Fitting a minibinder to a MarR family protein

A patch of leucine, isoleucine, methionine and aromatic side chains offers a binder plenty to bury, but when polar groups lie among them, covering the patch also takes those groups away from water. That is the problem posed by this helical site on a MarR family protein from Sphingomonadaceae.

The target: MSVAGRLQKQCVQKGYLPGLIFCAYGRCMNKDLIMVQLVEAIFWFDEALQAQLSAKGWDTISRRQSMILANLADGETRPSRIAEKLGISRQALSQALAEMTARGMITLEDDPDDKRAKIIAFSRDMEPMRQDAVEILNGLVT

The starting binder, 67 residues long: MKSAKDVMRYMIEALRELAKENPEFKEEAEKIIKELESILKGKKENAVRVFYRLYVLIYALIRKLSN

Co-folded model of the target and the binder:
Amino acid sequence: MSVAGRLQKQCVQKGYLPGLIFCAYGRCMNKDLIMVQLVEAIFWFDEALQAQLSAKGWDTISRRQSMILANLADGETRPSRIAEKLGISRQALSQALAEMTARGMITLEDDPDDKRAKIIAFSRDMEPMRQDAVEILNGLVT
Amino acid sequence: MKSAKDVMRYMIEALRELAKENPEFKEEAEKIIKELESILKGKKENAVRVFYRLYVLIYALIRKLSN
């Protein structure tokens, strides 16, 4: 379950309207709704990025895969740390990494600092997509 | 809400409300606001790095709020 899915589930249980960006209730409910609003805003950027990548001919990737790639782009290469940051189990992350490897998006390499651990690297085949992503995100904000 | 700048302004407003209502998150929220304002002013050329930093900081804030 994604972080956004957990937050929406909590909002529904408390009577908040799912998918609503604007707060309609008091201070306590505002905190939960503000978190949903922030997640929806981040997803807006991801969706805009993926729409433009698709227009350039790149295959669509899942939101989870996009978040994993964003962590890689920020320099986080350790699976256990990425799972922690995304709020998913290590088993769910391992499954996502296997799918991404099979699609040629990433490779798993030995951690030079801990030979019992693996680190994630971008596949060389991703380099043109990564450059397109940089151009798209820079263009979105100018 | 159709533009990236509109979405960023919206996020700043939401973060300001969070900081006002929840002083324990004020420092982290203001850090994120500064990053967003820097992008809106066009002072940073690597929006990818700033966008990912924003994503990581907001997730960290959300995890604190959920605990």

All structures and outcomes here are computed, and none has been checked by experiment. Every edit is to the binder, and each design is built on and compared with the best so far, the incumbent.

Q: Phe51 lies against target Ile42 and Phe45. Is Phe51 to Tyr predicted to improve binding, or to be a liability?

A: Neither, so the start remains the incumbent. Tyrosine keeps those contacts, adds target Leu49 and Leu137, and hydrogen-bonds to target Asp46. That bond may only repay the cost of burying a hydroxyl.

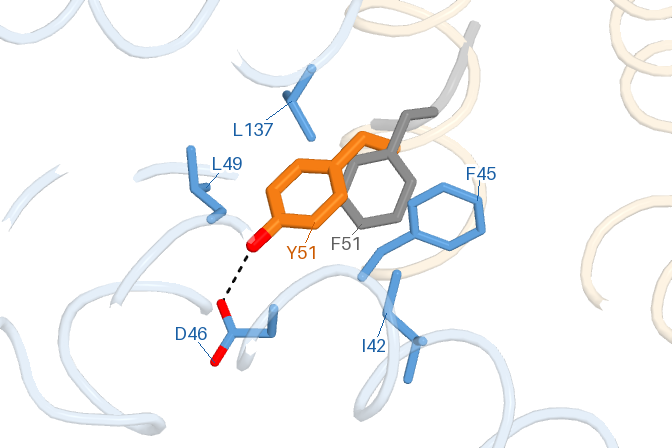
Phe51 to Tyr beside target Ile42, Phe45 and Asp46, with the old side chain gray, the new one orange and target residues blue. These views use one predicted model apiece and draw its polar contacts as dashes; the text goes by what most predictions agree on, which may be fewer bonds.

Q: Asn46, in a loop, only grazes target Asn138. What does Asn46 to Asp do to predicted binding?

A: It enhances it greatly, and this becomes the incumbent. The aspartate forms a salt bridge with target Arg130, and the pose shifts, with Ala47 giving up its backbone hydrogen bond to target Asn138. The new charge pair probably anchors the loop.

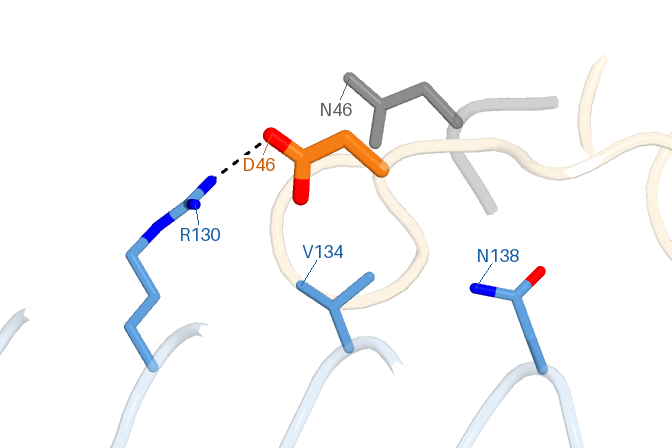
Asn46 to Asp, with target Arg130, Val134 and Asn138.

Q: Ala4 nestles against target Trp44, Phe45, Leu140 and Val141, while Val48 touches target Ala133 and Val134. Do Ala4 to Gly and Val48 to Ala together hurt predicted binding?

A: Yes, and both are dropped. Gly4 trades its packing for a backbone hydrogen bond to target Leu140. Ala48 finds target Leu137 and Asn138, but the bridge to target Arg130 disappears. Trimming nonpolar side chains may loosen the fit, though neither edit can be singled out.

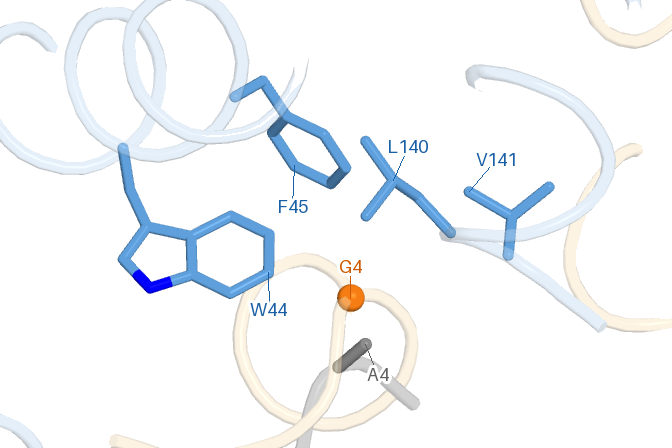
Ala4 to Gly, with target Trp44, Phe45, Leu140 and Val141.

Q: Met11 covers target Leu38, Ala41 and Phe45. Tyr55 contacts target Ile42, Met67 and Ala70 and hydrogen-bonds to target Asp46. With Met11 to Glu and Tyr55 to Lys, is the design predicted to bind less well?

A: Yes, far less well, and the incumbent stays. Lys55 bonds to target Asp46 and Ser66, but Glu11 leaves target Ala41 and Phase45's ring, the pose shifts, and Val7 and Ala14 lose packing too. A carboxylate on a greasy surface is the likely problem, although the edits arrive together.

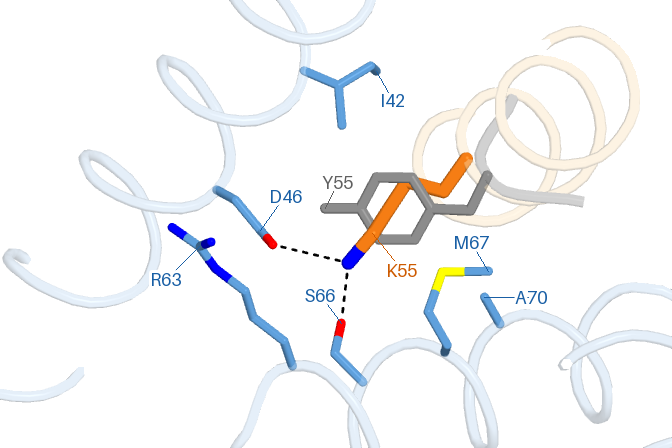
Tyr55 to Lys, with target Ile42, Asp46, Ser66 and Met67.

Q: Lys44 brushes target Asn138, and the backbone of Glu45 hydrogen-bonds to it. Should Lys44 to Met with Glu45 to Gln improve modelled binding, or be a liability?

A: The pair is a serious liability and is discarded. Met44 settles against target Asn138, while Gln45 loses the hydrogen bond. The loop may be seated less well, but which edit is responsible is unclear.

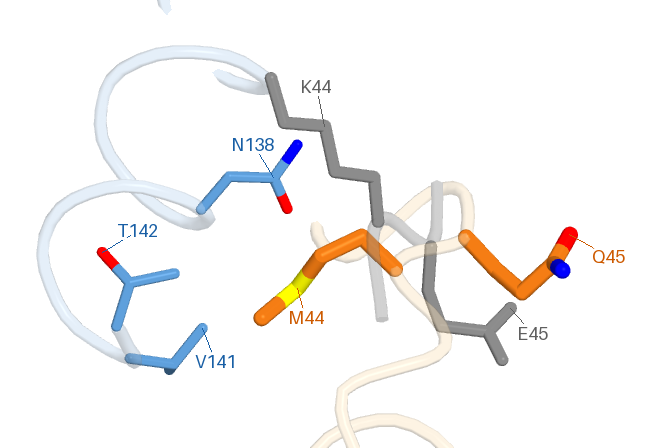
Glu45 to Gln and Lys44 to Met, with target Asn138, Val141 and Thr142.

Q: Glu17 rests on target Ile34. How does Glu17 to Ser affect predicted binding?

A: It leaves it about the same, and the incumbent holds. Serine still touches target Ile34, suggesting that this contact needs neither length nor charge.

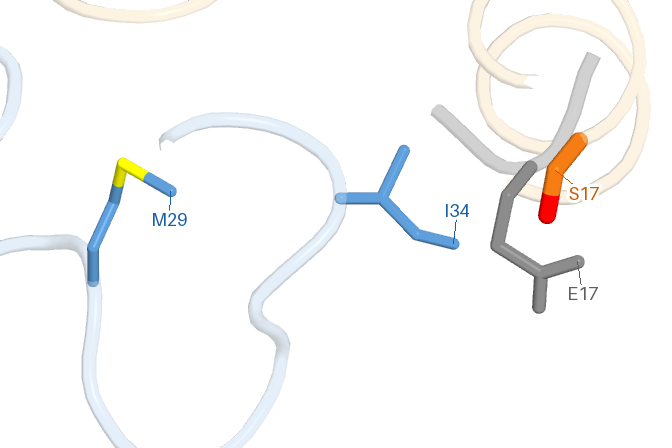
Glu17 to Ser, with target Met29 and Ile34.

Q: Tyr52 sits on target Leu69, Ala70 and Ala73. Does Tyr52 to Trp hurt binding in the model?

A: No, it helps, and this design takes over as incumbent. Tryptophan retains those neighbors and reaches target Phe122. Its larger ring probably fills this nonpolar patch more completely.

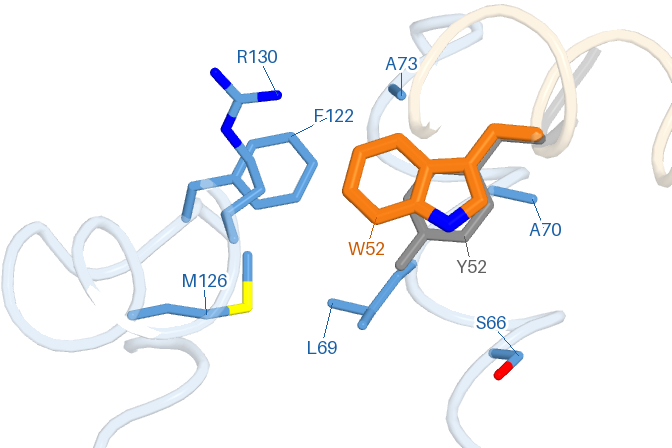
Tyr52 to Trp, with target Leu69, Ala70, Ala73 and Phe122.

Q: Phe51 now leans on target Phe45. Is the Phe51 to His variant expected to bind less well than the incumbent?

A: Yes, much less well, so phenylalanine stays. Histidine adds target Ile42 and Leu137 and hydrogen-bonds to target Asp46, while Met11 loses target Leu38 and Tyr59 loses target Leu86. Tyrosine bonded to the same partner without harm, so the likely difference is histidine's smaller, more polar ring.

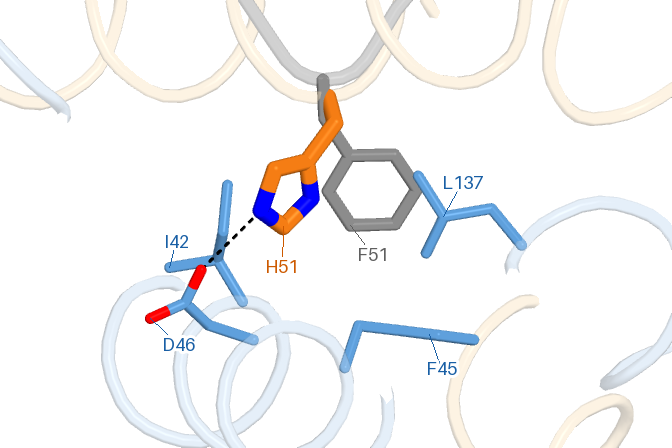
Phe51 to His, with target Ile42, Phe45, Asp46 and Leu137.

Q: Ala47 touches target Leu137. Is Ala47 to Ser a predicted improvement or a liability?

A: It is neutral and is not kept. Serine preserves the contact and hydrogen-bonds to target Asn138 and the backbone of target Val134. These bonds perhaps just replace ones made with water.

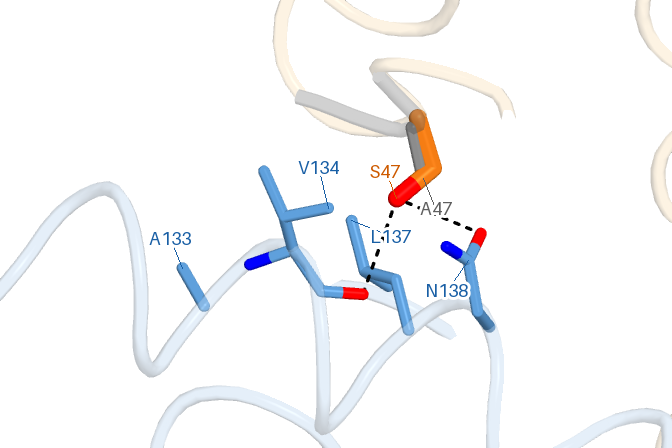
Ala47 to Ser, with target Val134, Leu137 and Asn138.

Q: Ile39 hardly reaches target Asn138 and Val141, and Tyr55 lies against target Ile42, Ser66, Met67 and Ala70. What do Ile39 to Met and Tyr55 to Lys do to computed binding?

A: They enhance it, and both join the incumbent. Met39 packs against the residues that isoleucine only skimmed. Lys55 runs along target Ile42 and Met67, forming a salt bridge with target Asp46 and a hydrogen bond with target Ser66. The credit cannot be divided, but lysine is evidently acceptable here, which points further toward Glu11 as the earlier problem.

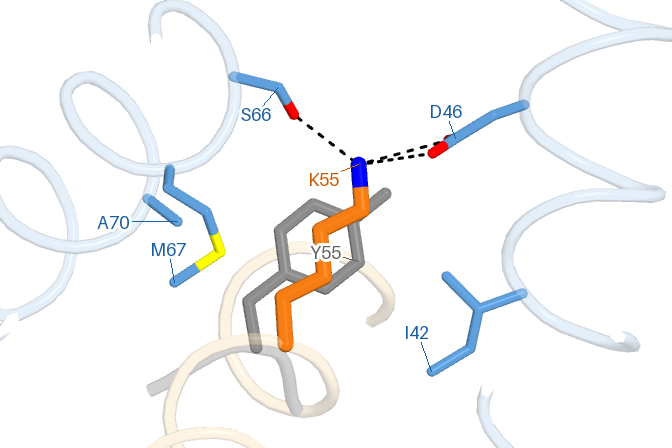
Tyr55 to Lys, with target Ile42, Asp46, Ser66 and Met67.

Q: Leu15 packs against target Leu38. Is Leu15 to Lys predicted to hurt binding?

A: Yes, badly, and leucine is retained. Lysine makes only glancing contact with target Leu38, and Met39 loses target Asn138. The edit probably exchanges useful hydrophobic packing for a charge with no target partner.

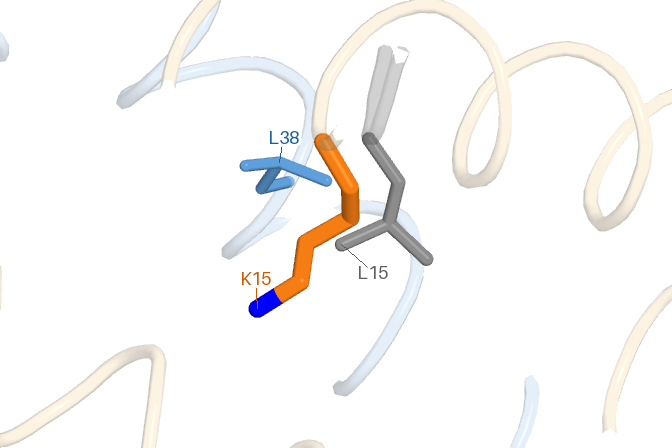
Leu15 to Lys, with target Leu38.

Q: Met8 contacts target Phe45 and Val141, and Ile62 contacts target Met35. Does Met8 to Phe with Ile62 to Tyr bind less well in the model?

A: Yes, and neither edit is carried forward. Phe8 keeps the same neighbors, while Tyr62 leaves target Met35 for target Leu7. A new salt bridge between Glu21 and target Lys31 does not compensate. Either ring could be an awkward fit.

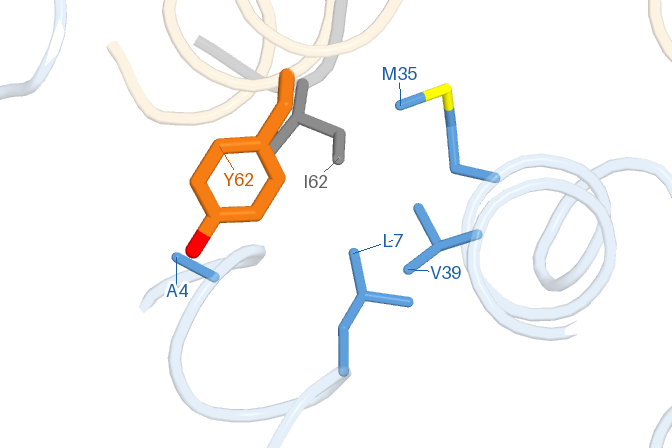
Ile62 to Tyr, with target Leu7, Met35 and Val39.

Q: Lys5 lies against target Val141 and Thr142, and Ala47 against target Leu137. Are Lys5 to Arg and Ala47 to Ser expected to improve binding, or to be a liability?

A: Neither, and the incumbent is unchanged. Arg5 hydrogen-bonds to the backbone of target Val141 but lets go of target Thr142, and Ser47 repeats its earlier bonds. Again, water may be an equally good partner.

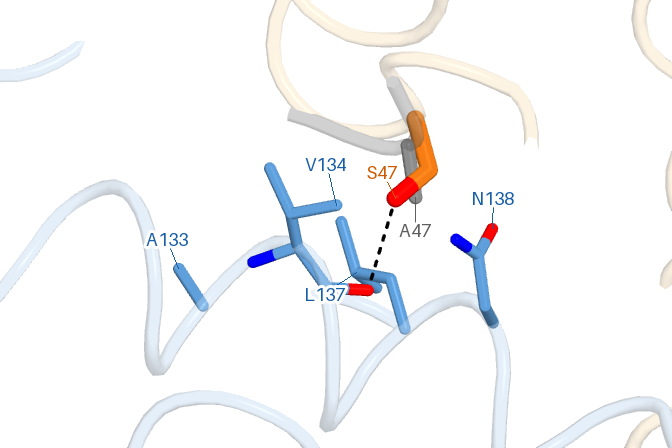
Ala47 to Ser, with target Val134, Leu137 and Asn138.

Q: The binder's Ser66 has no lasting contact with the target. What does Ser66 to Ala do to predicted binding?

A: Essentially nothing, so serine remains. Alanine also stays clear of the target, which probably explains the indifference.

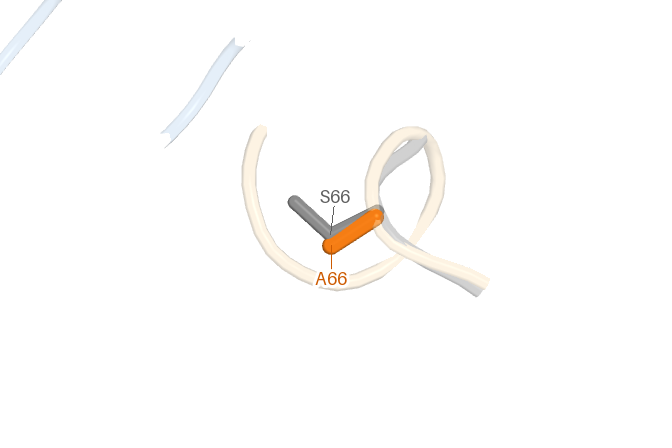
Ser66 to Ala on the binder, with no target residue near enough to draw.

Q: Glu45 hydrogen-bonds through its backbone to target Asn138. Does Glu45 to Asn hurt modelled binding?

A: No, it is essentially unchanged, and the edit is not adopted. Asparagine keeps the backbone bond. The negative charge thus seems dispensable, and its removal alone is unlikely to explain the poor showing of Met44 with Gln45.

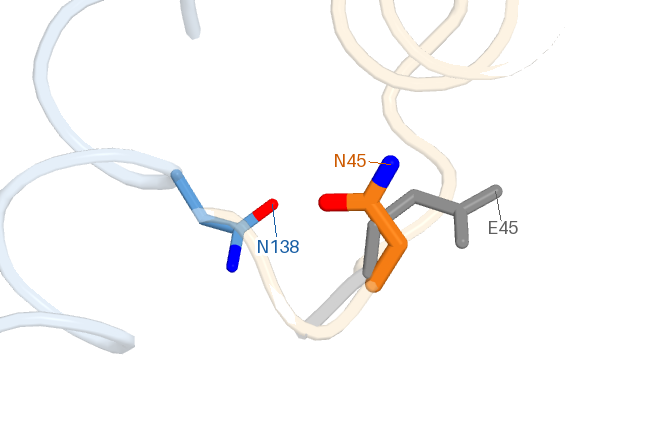
Glu45 to Asn, with target Asn138.

Q: Tyr59 spans target Met67 and Leu86. Is the Tyr59 to Asn variant predicted to bind less well than the incumbent?

A: No, about as well, and the incumbent stands. Asparagine keeps target Met67, loses target Leu86 and hydrogen-bonds to the backbone of target Lys85, while the binder's Arg63 loses its bond to the backbone of target Glu84. The gains and losses may cancel.

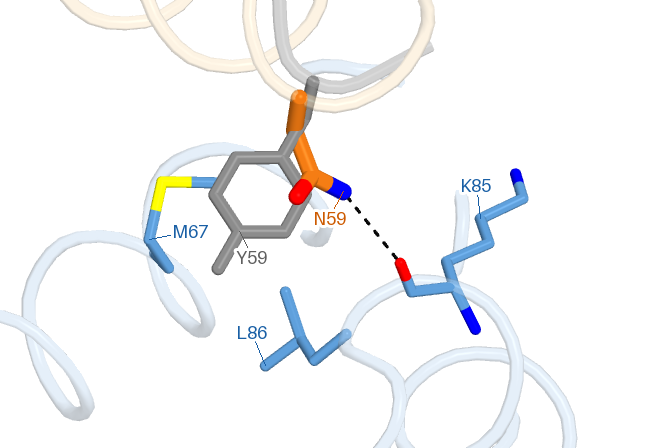
Tyr59 to Asn, with target Met67, Lys85 and Leu86.

The best design carries Ile39 to Met, Asn46 to Asp, Tyr52 to Trp and Tyr55 to Lys. Its interface is confidently modelled, and it is predicted to bind far better than the start.

Its sequence: MKSAKDVMRYMIEALRELAKENPEFKEEAEKIIKELESMLKGKKEDAVRVFWRLKVLIYALIRKLSN

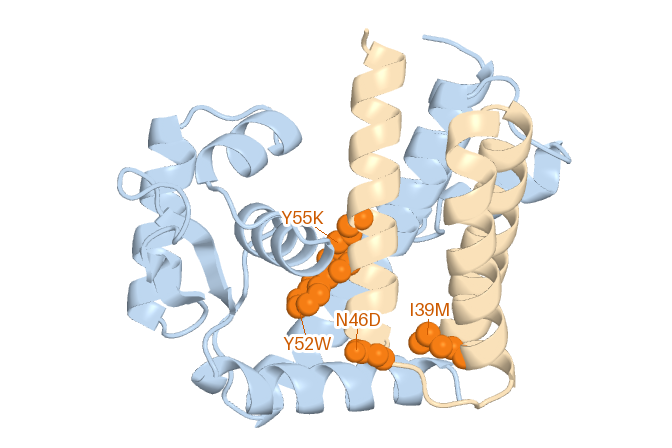
The final complex, with the target pale blue, the binder pale orange and side chains that differ from the start as orange spheres.

The predictions favor a nonpolar face over target Met35, Leu38, Phe45 and Val141, supplied by the binder's Ala4, Val7, Met8, Met11, Leu15 and Ile62. They favor a large, hydrophobic ring at binder position 51, phenylalanine or tyrosine, and tryptophan at 52 to reach target Phe122. Charge is favored where it has a partner: most clearly the binder's Asp46 opposite target Arg130, and also Lys55 opposite target Asp46, whose gain comes jointly with Met39. Binder positions 17, 47, 59 and 66 tolerate the small side chains tried.

The predictions argue against lysine at binder position 15, histidine at 51 and probably glutamate at 11. On the evidence of paired edits only, they also discourage shrinking 4 and 48, placing rings at 8 and 62, and combining Met44 with Gln45. An extra hydrogen bond is not enough by itself to improve predicted binding here.